A minibinder against a transglycosylase SLT domain protein

The target was a transglycosylase SLT domain-containing protein from Candidatus Wolfebacteria, possibly a single domain of it, with this sequence: MKHYNKKALVALIGMIMTTLLSNTMTAIAQYEIPKPGGSVQLRPLTAQEDAKVYLIQQVGVKEYKQWNRVISAESEWKQEAINRKTGDYCLAQINEESWDAVAQRLDLDYKNDYKDCLELAIIIQEEIGWSAWNSSKHRWGR

The binder was a helical miniprotein of 69 residues, which began as: MTIEELIELIKKLASEGNVEGVRKAGKELIKKLKEEGKDEKADDYAEVVEESDSLKLILAVVYAIEDEQ

Predicted structure:
């Protein structure tokens, strides 16, 4: 049987990569070095570009397209986005009152780490679907 | 060129930092995917990469398409 859950596999790879990144950062940092003659512009990856790449890796391109609409509507891809009136934080504008206990249980620092914000958002979507973002549906639901 | 050959070409051009080459090969990939009836994958690729100059984002999309071949 060659079928496996891509989400579970990617989550496992993410945990492994986090541990390995602590030990292999020098080698991995080379991804951003401009190449002679070919890339006058390996532009510094914006935080937005890093988050989009990560999300595609976690959920695939098809699901990413929906996430792109939602996250654009919620935060404009700004990890630092905060709506203090509602208590919504990070890329996906995760509601603290609703989800902080889950985040703490899963050790996800969603307010400060964009990968944890996205991982928590994916978990929320799996649990209750896109209804978690109904307040902005008029912007992303098309 | 086959879809697989175009994917490998895009990877090579991206490793060389050749943004123009990647975009040209990407347009050929879109065309080839549509010719083979894989319109959804062609649309997925186009929607994500047409607004980006990020070779890393384009590669992430290409890798996702490759996994489905």

The site on the target combined nonpolar helix residues (Met25, Ile28, Ala29, Val53, Ile56 and Val61) with Tyr64 and the charged Glu49, Lys52, Lys62 and Lys65. Loops contributed Tyr31, Glu32, Ile33, Pro34, Val40 and Leu45. All structures and outcomes described here were predicted by computation, and none was tested by experiment.

Each mutant was made from, and compared with, the best design so far, called the reference. The first reference was the starting design, which could not be placed on the target with confidence.

The first change, Asp44Arg in the binder's third helix, was predicted to be deleterious. It reversed a charge, but neither version had a reliable placement, so no contact could account for the result.

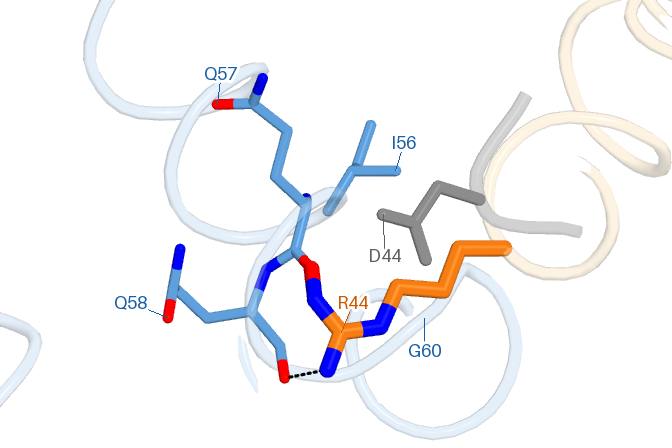
Asp44Arg near target Ile56, Gln57 and Gln58, with the old binder laid onto the new pose, the old side chain in gray, the new one in orange and target residues in blue. In every panel, a dashed line is a polar contact in that particular model; the description keeps to bonds found in a majority of the models.

Asn18His, in a binder loop, scored below the reference. Exchanging a small amide for an imidazole ring left the binder's position uncertain and the decline unexplained.

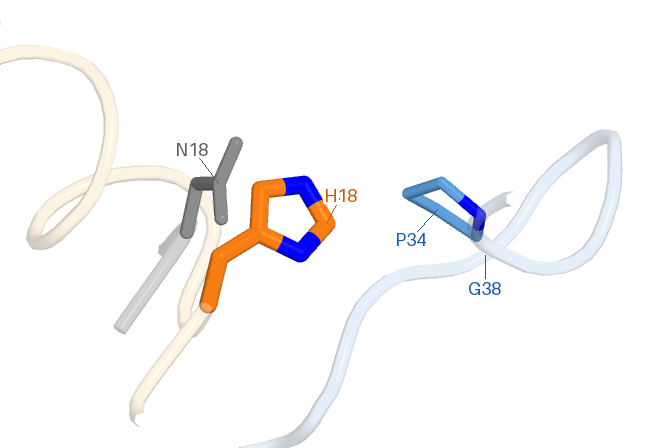
Asn18His with target Pro34 and Gly38.

Val48Gln, in the third helix, was computed to be unfavorable. A compact nonpolar side chain became longer and polar, but again there was no dependable complex in which to trace the effect.

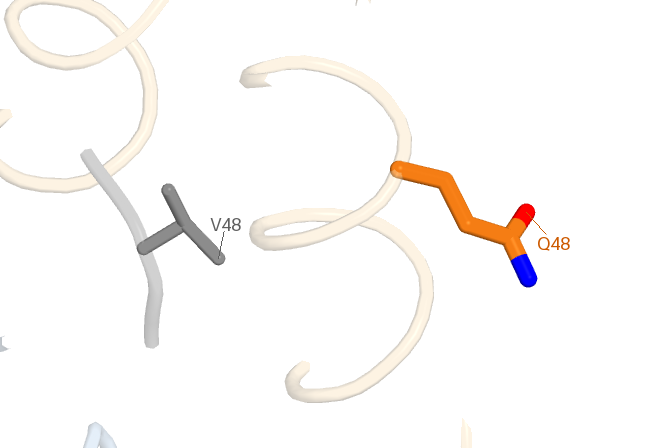
Val48Gln, with the old binder laid onto the new pose and no target residue near enough to draw.

With Lys56Ala and Leu59Met together in the fourth helix, the modelled interaction became far stronger. The binder now took up a well-defined position, in which Ala56 rested against target Leu45 and Met59 made no consistent contact with the target. A methyl group plausibly suited the nonpolar leucine better than a long, charged lysine, although neither change was made alone and the credit could not be divided. This mutant became the reference.

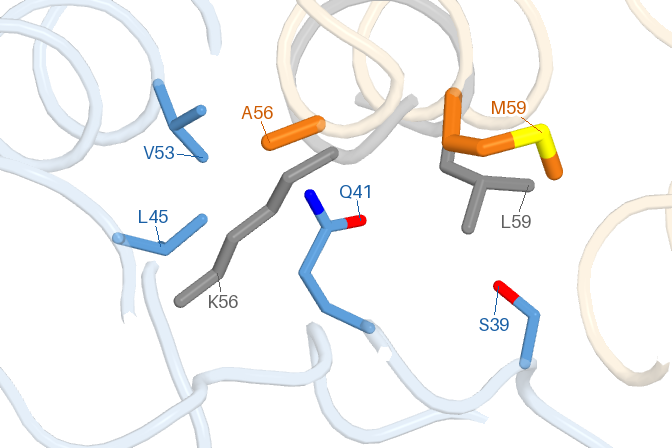
Lys56Ala and Leu59Met with target Ser39, Gln41, Leu45 and Val53, the old binder laid onto the new pose.

Glu47Pro in the third helix, combined with Ala60Asp in the fourth, scored far below the new reference. Glu47 had formed a salt bridge with target Lys65, and Ala60 had sat against target Val53 and Ile56, whereas the mutant had no reliable placement. Proline removed the charge and could have distorted the helix, while aspartate brought a charge to a nonpolar patch. Either might have been enough.

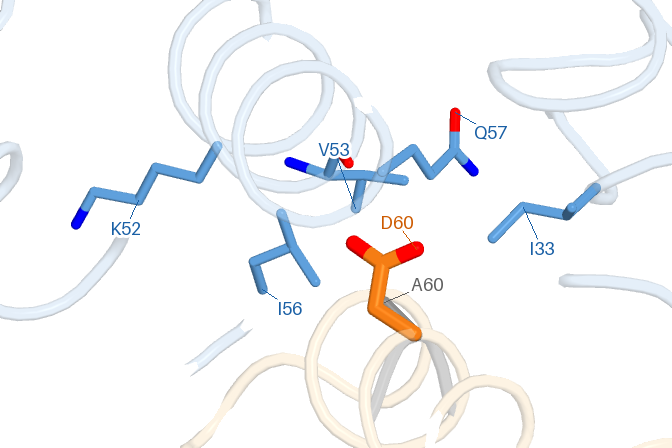
Ala60Asp, laid onto the earlier pose, with target Ile33, Lys52, Val53 and Ile56.

Leu57Trp, in the fourth helix, was predicted to be strongly deleterious. The leucine had lain against target Lys52 and Ile56, and with tryptophan the binding arrangement became uncertain. The indole ring was probably too large for that space.

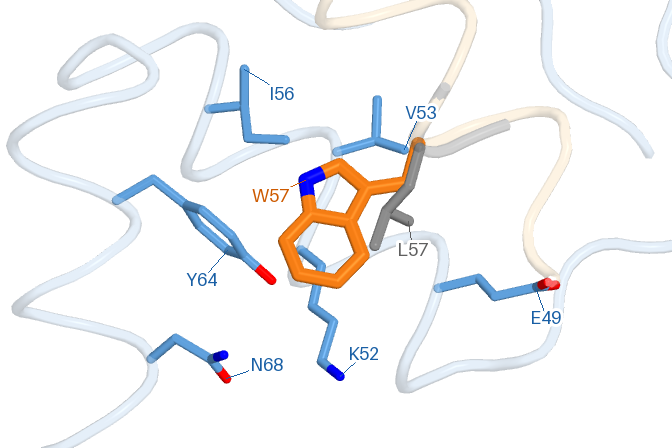
Leu57Trp, laid onto the earlier pose, with target Lys52, Val53, Ile56 and Tyr64.

The pairing of Tyr45Lys in the third helix with Ala60Met made the modelled interaction much weaker. Tyr45 had contacted target Val61, and Ala60 the Val53 and Ile56 patch, but the mutant could no longer be confidently positioned. Loss of the aromatic surface, crowding by methionine, or both could have been responsible.

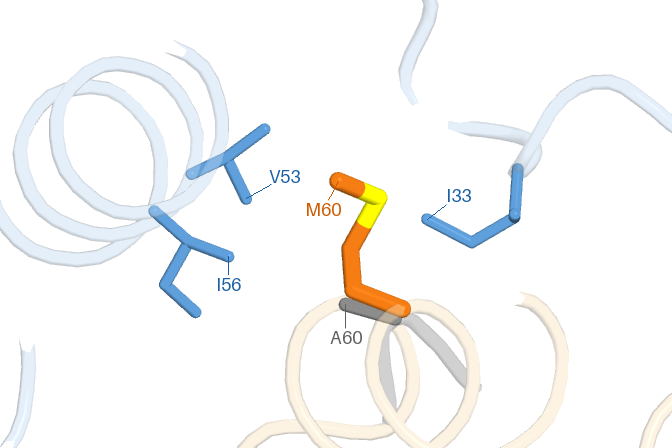
Ala60Met with target Ile33, Val53 and Ile56.

Leu57Val was computed to be favorable and was carried forward. Valine kept the contact with target Lys52 and gave up the one with Ile56 as the binder shifted. Taken with the tryptophan result, this suggested that a smaller nonpolar side chain let the fourth helix settle better, even though it touched less of the target.

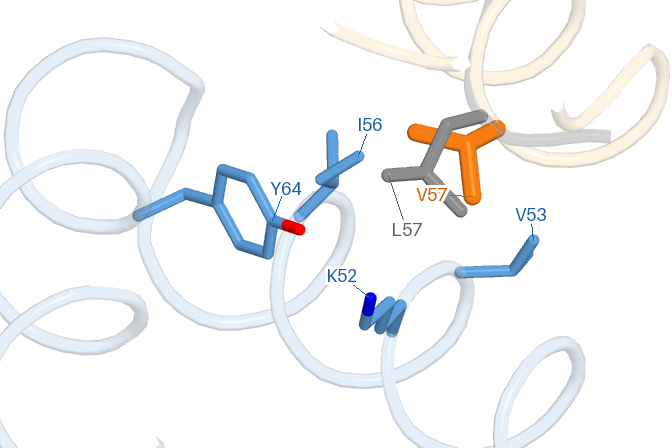
Leu57Val with target Lys52, Val53, Ile56 and Tyr64, the old binder laid onto the new pose.

Glu47Asp scored above the reference and replaced it. Both acids lay against target Lys65 and formed a salt bridge with it, so the contacts alone did not explain the gain. The binder shifted again, and the shorter side chain may have held the charge pair in a more suitable geometry.

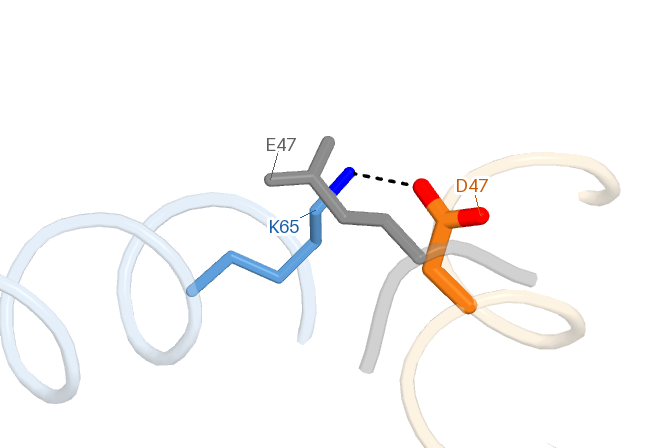
Glu47Asp with target Lys65.

Ala64Gln, in the binder's fourth helix, was predicted to be about neutral and was not kept. Alanine had only grazed target Val61, while glutamine, in a shifted complex, leaned on target Ile56 and hydrogen-bonded to its backbone. The cost of ordering and desolvating a flexible amide may have offset the new bond.

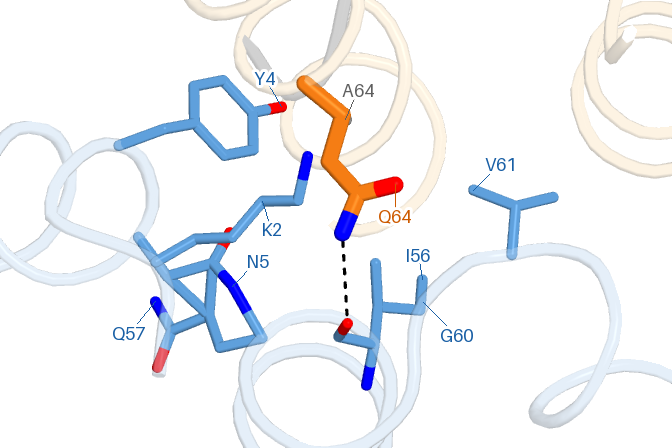
Ala64Gln with target Ile56, Gln57, Gly60 and Val61, the old binder laid onto the new pose.

Tyr45Val weakened the modelled interaction greatly. Valine did not maintain the tyrosine's contact with target Val61, and the binder moved, drawing its Val48 away from target Val61 and Lys65. A new salt bridge from binder Glu40 to target Lys62 did not make up the loss. The large ring thus appeared to help seat the third helix as a whole.

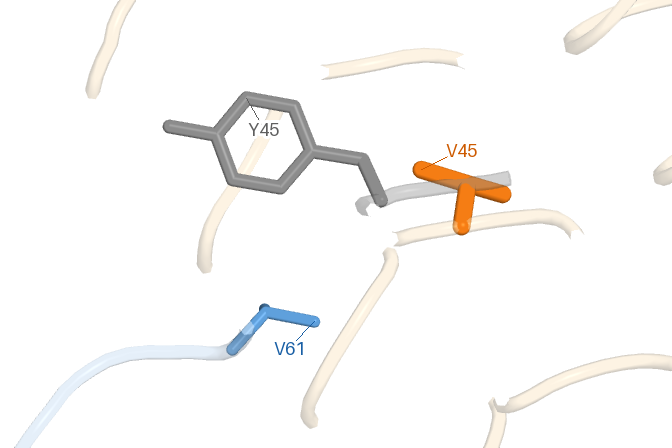
Tyr45Val with target Val61.

Ala56Met was computed to be highly unfavorable. Methionine still touched target Leu45 and also reached Ile33, but the binder adopted a different pose. Since the earlier designs with lysine here had also fared poorly, the preferred arrangement seemed to leave room for only a small side chain.

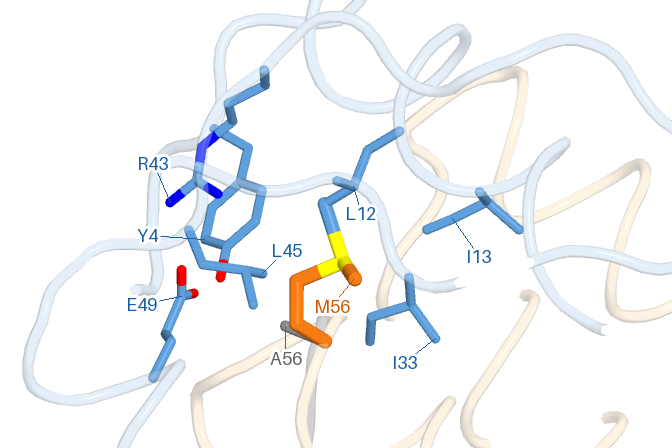
Ala56Met with target Ile33, Arg43, Leu45 and Glu49, the old binder laid onto the new pose.

A mutant carrying Ala14Ser and Glu16Gln, both in the first helix, scored about level with the reference and was set aside. Position 14 had no persistent target contact with either residue, and position 16 merely brushed target Val40 before and after.

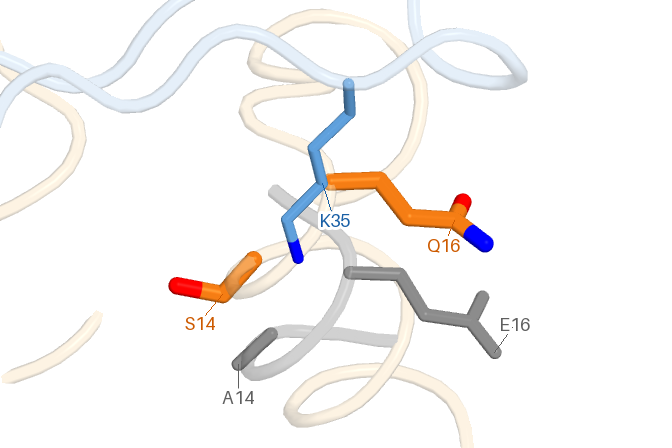
Ala14Ser and Glu16Gln with target Lys35.

Glu16Gln alone left the modelled interaction essentially unchanged, and the reference stood. The glancing contact with target Val40 persisted, suggesting that charge mattered little at this edge of the interface.

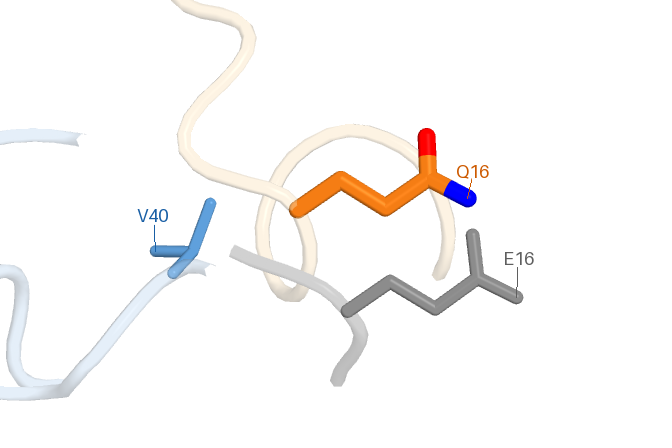
Glu16Gln with target Val40.

Val57Leu, which restored the original leucine in the presence of Asp47, scored far below the reference. Leucine still met target Lys52, but the binder shifted and its Val48 lost contact with target Val61 and Lys65. One extra carbon on the fourth helix apparently disturbed the seating of the third, in keeping with the earlier preference for valine.

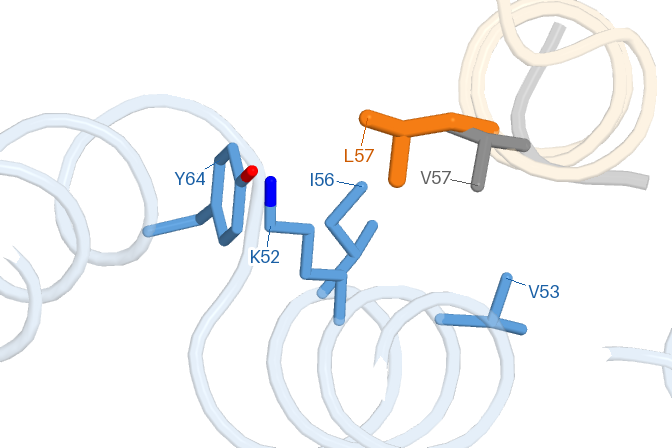
Val57Leu with target Lys52, Val53, Ile56 and Tyr64.

Asp47Trp together with Tyr63Val, in the fourth helix, was predicted to be severely deleterious. Tryptophan spread over target Tyr64, Lys65 and Asn68 but could not form the salt bridge, and valine lost the tyrosine's contacts with target Met25 and Ile28. As the binder moved, its Val48 again parted from target Val61 and Lys65. The share of each change in the decline remained unknown.

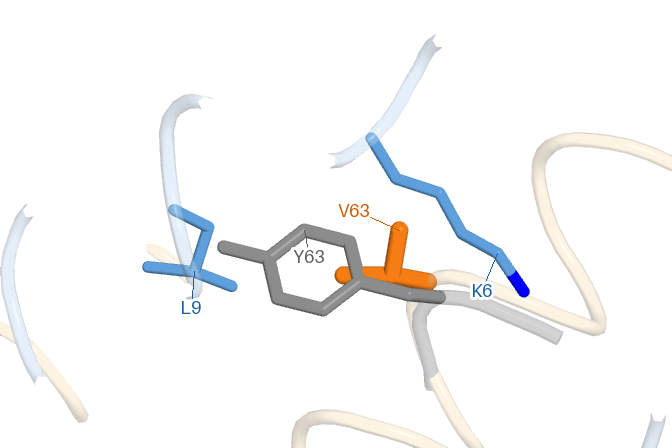
Tyr63Val with target Lys6 and Leu9, the old binder laid onto the new pose.

With Ser54Tyr, in the loop before the fourth helix, and Tyr63Ile, the modelled interaction became far weaker. Ser54 had nestled against target Glu49 and hydrogen-bonded to it, and Tyr63 had covered target Met25 and Ile28. The mutant had no trustworthy placement, which could have reflected a bulky ring in the loop, the missing ring at position 63, or both.

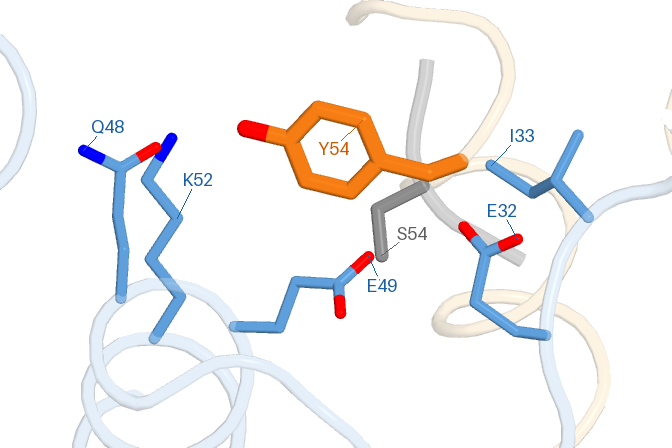
Ser54Tyr, laid onto the earlier pose, with target Glu32, Ile33, Gln48, Glu49 and Lys52.

The best design overall carried Glu47Asp, Lys56Ala, Leu57Val and Leu59Met. It scored far above the starting design and had a confidently predicted interface. Its sequence was: MTIEELIELIKKLASEGNVEGVRKAGKELIKKLKEEGKDEKADDYADVVEESDSLAVIMAVVYAIEDEQ

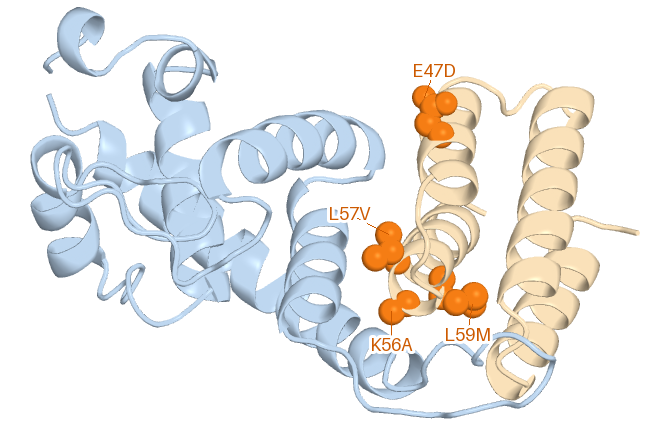
The whole final complex, with the target in pale blue, the binder in pale orange and the side chains that differ from the start as orange spheres.

Against this target, the predictions favored an interface carried mainly by the binder's third and fourth helices. The fourth called for small nonpolar side chains, with Ala56 against target Leu45, Val57 against Lys52, and Ala60 against Val53 and Ile56. These were flanked by binder Ser54, hydrogen-bonded to target Glu49, and the ring of binder Tyr63 on target Met25 and Ile28, although the evidence for positions 54, 60 and 63 came only from paired changes. On the third helix, the favored arrangement set aromatic Tyr45 on target Val61 and nonpolar Val48 on target Val61, Tyr64 and Lys65, while the short acids Asp44 and Asp47 both paired with target Lys65. Val19, in the second helix, added a contact with target Pro34.

The predictions disfavored larger side chains at binder positions 56 and 57, and probably 60, as well as loss of the ring at 45, a polar residue at 48, and removal of the acids facing target Lys65. Added contacts brought no predicted benefit when they came at the expense of this arrangement.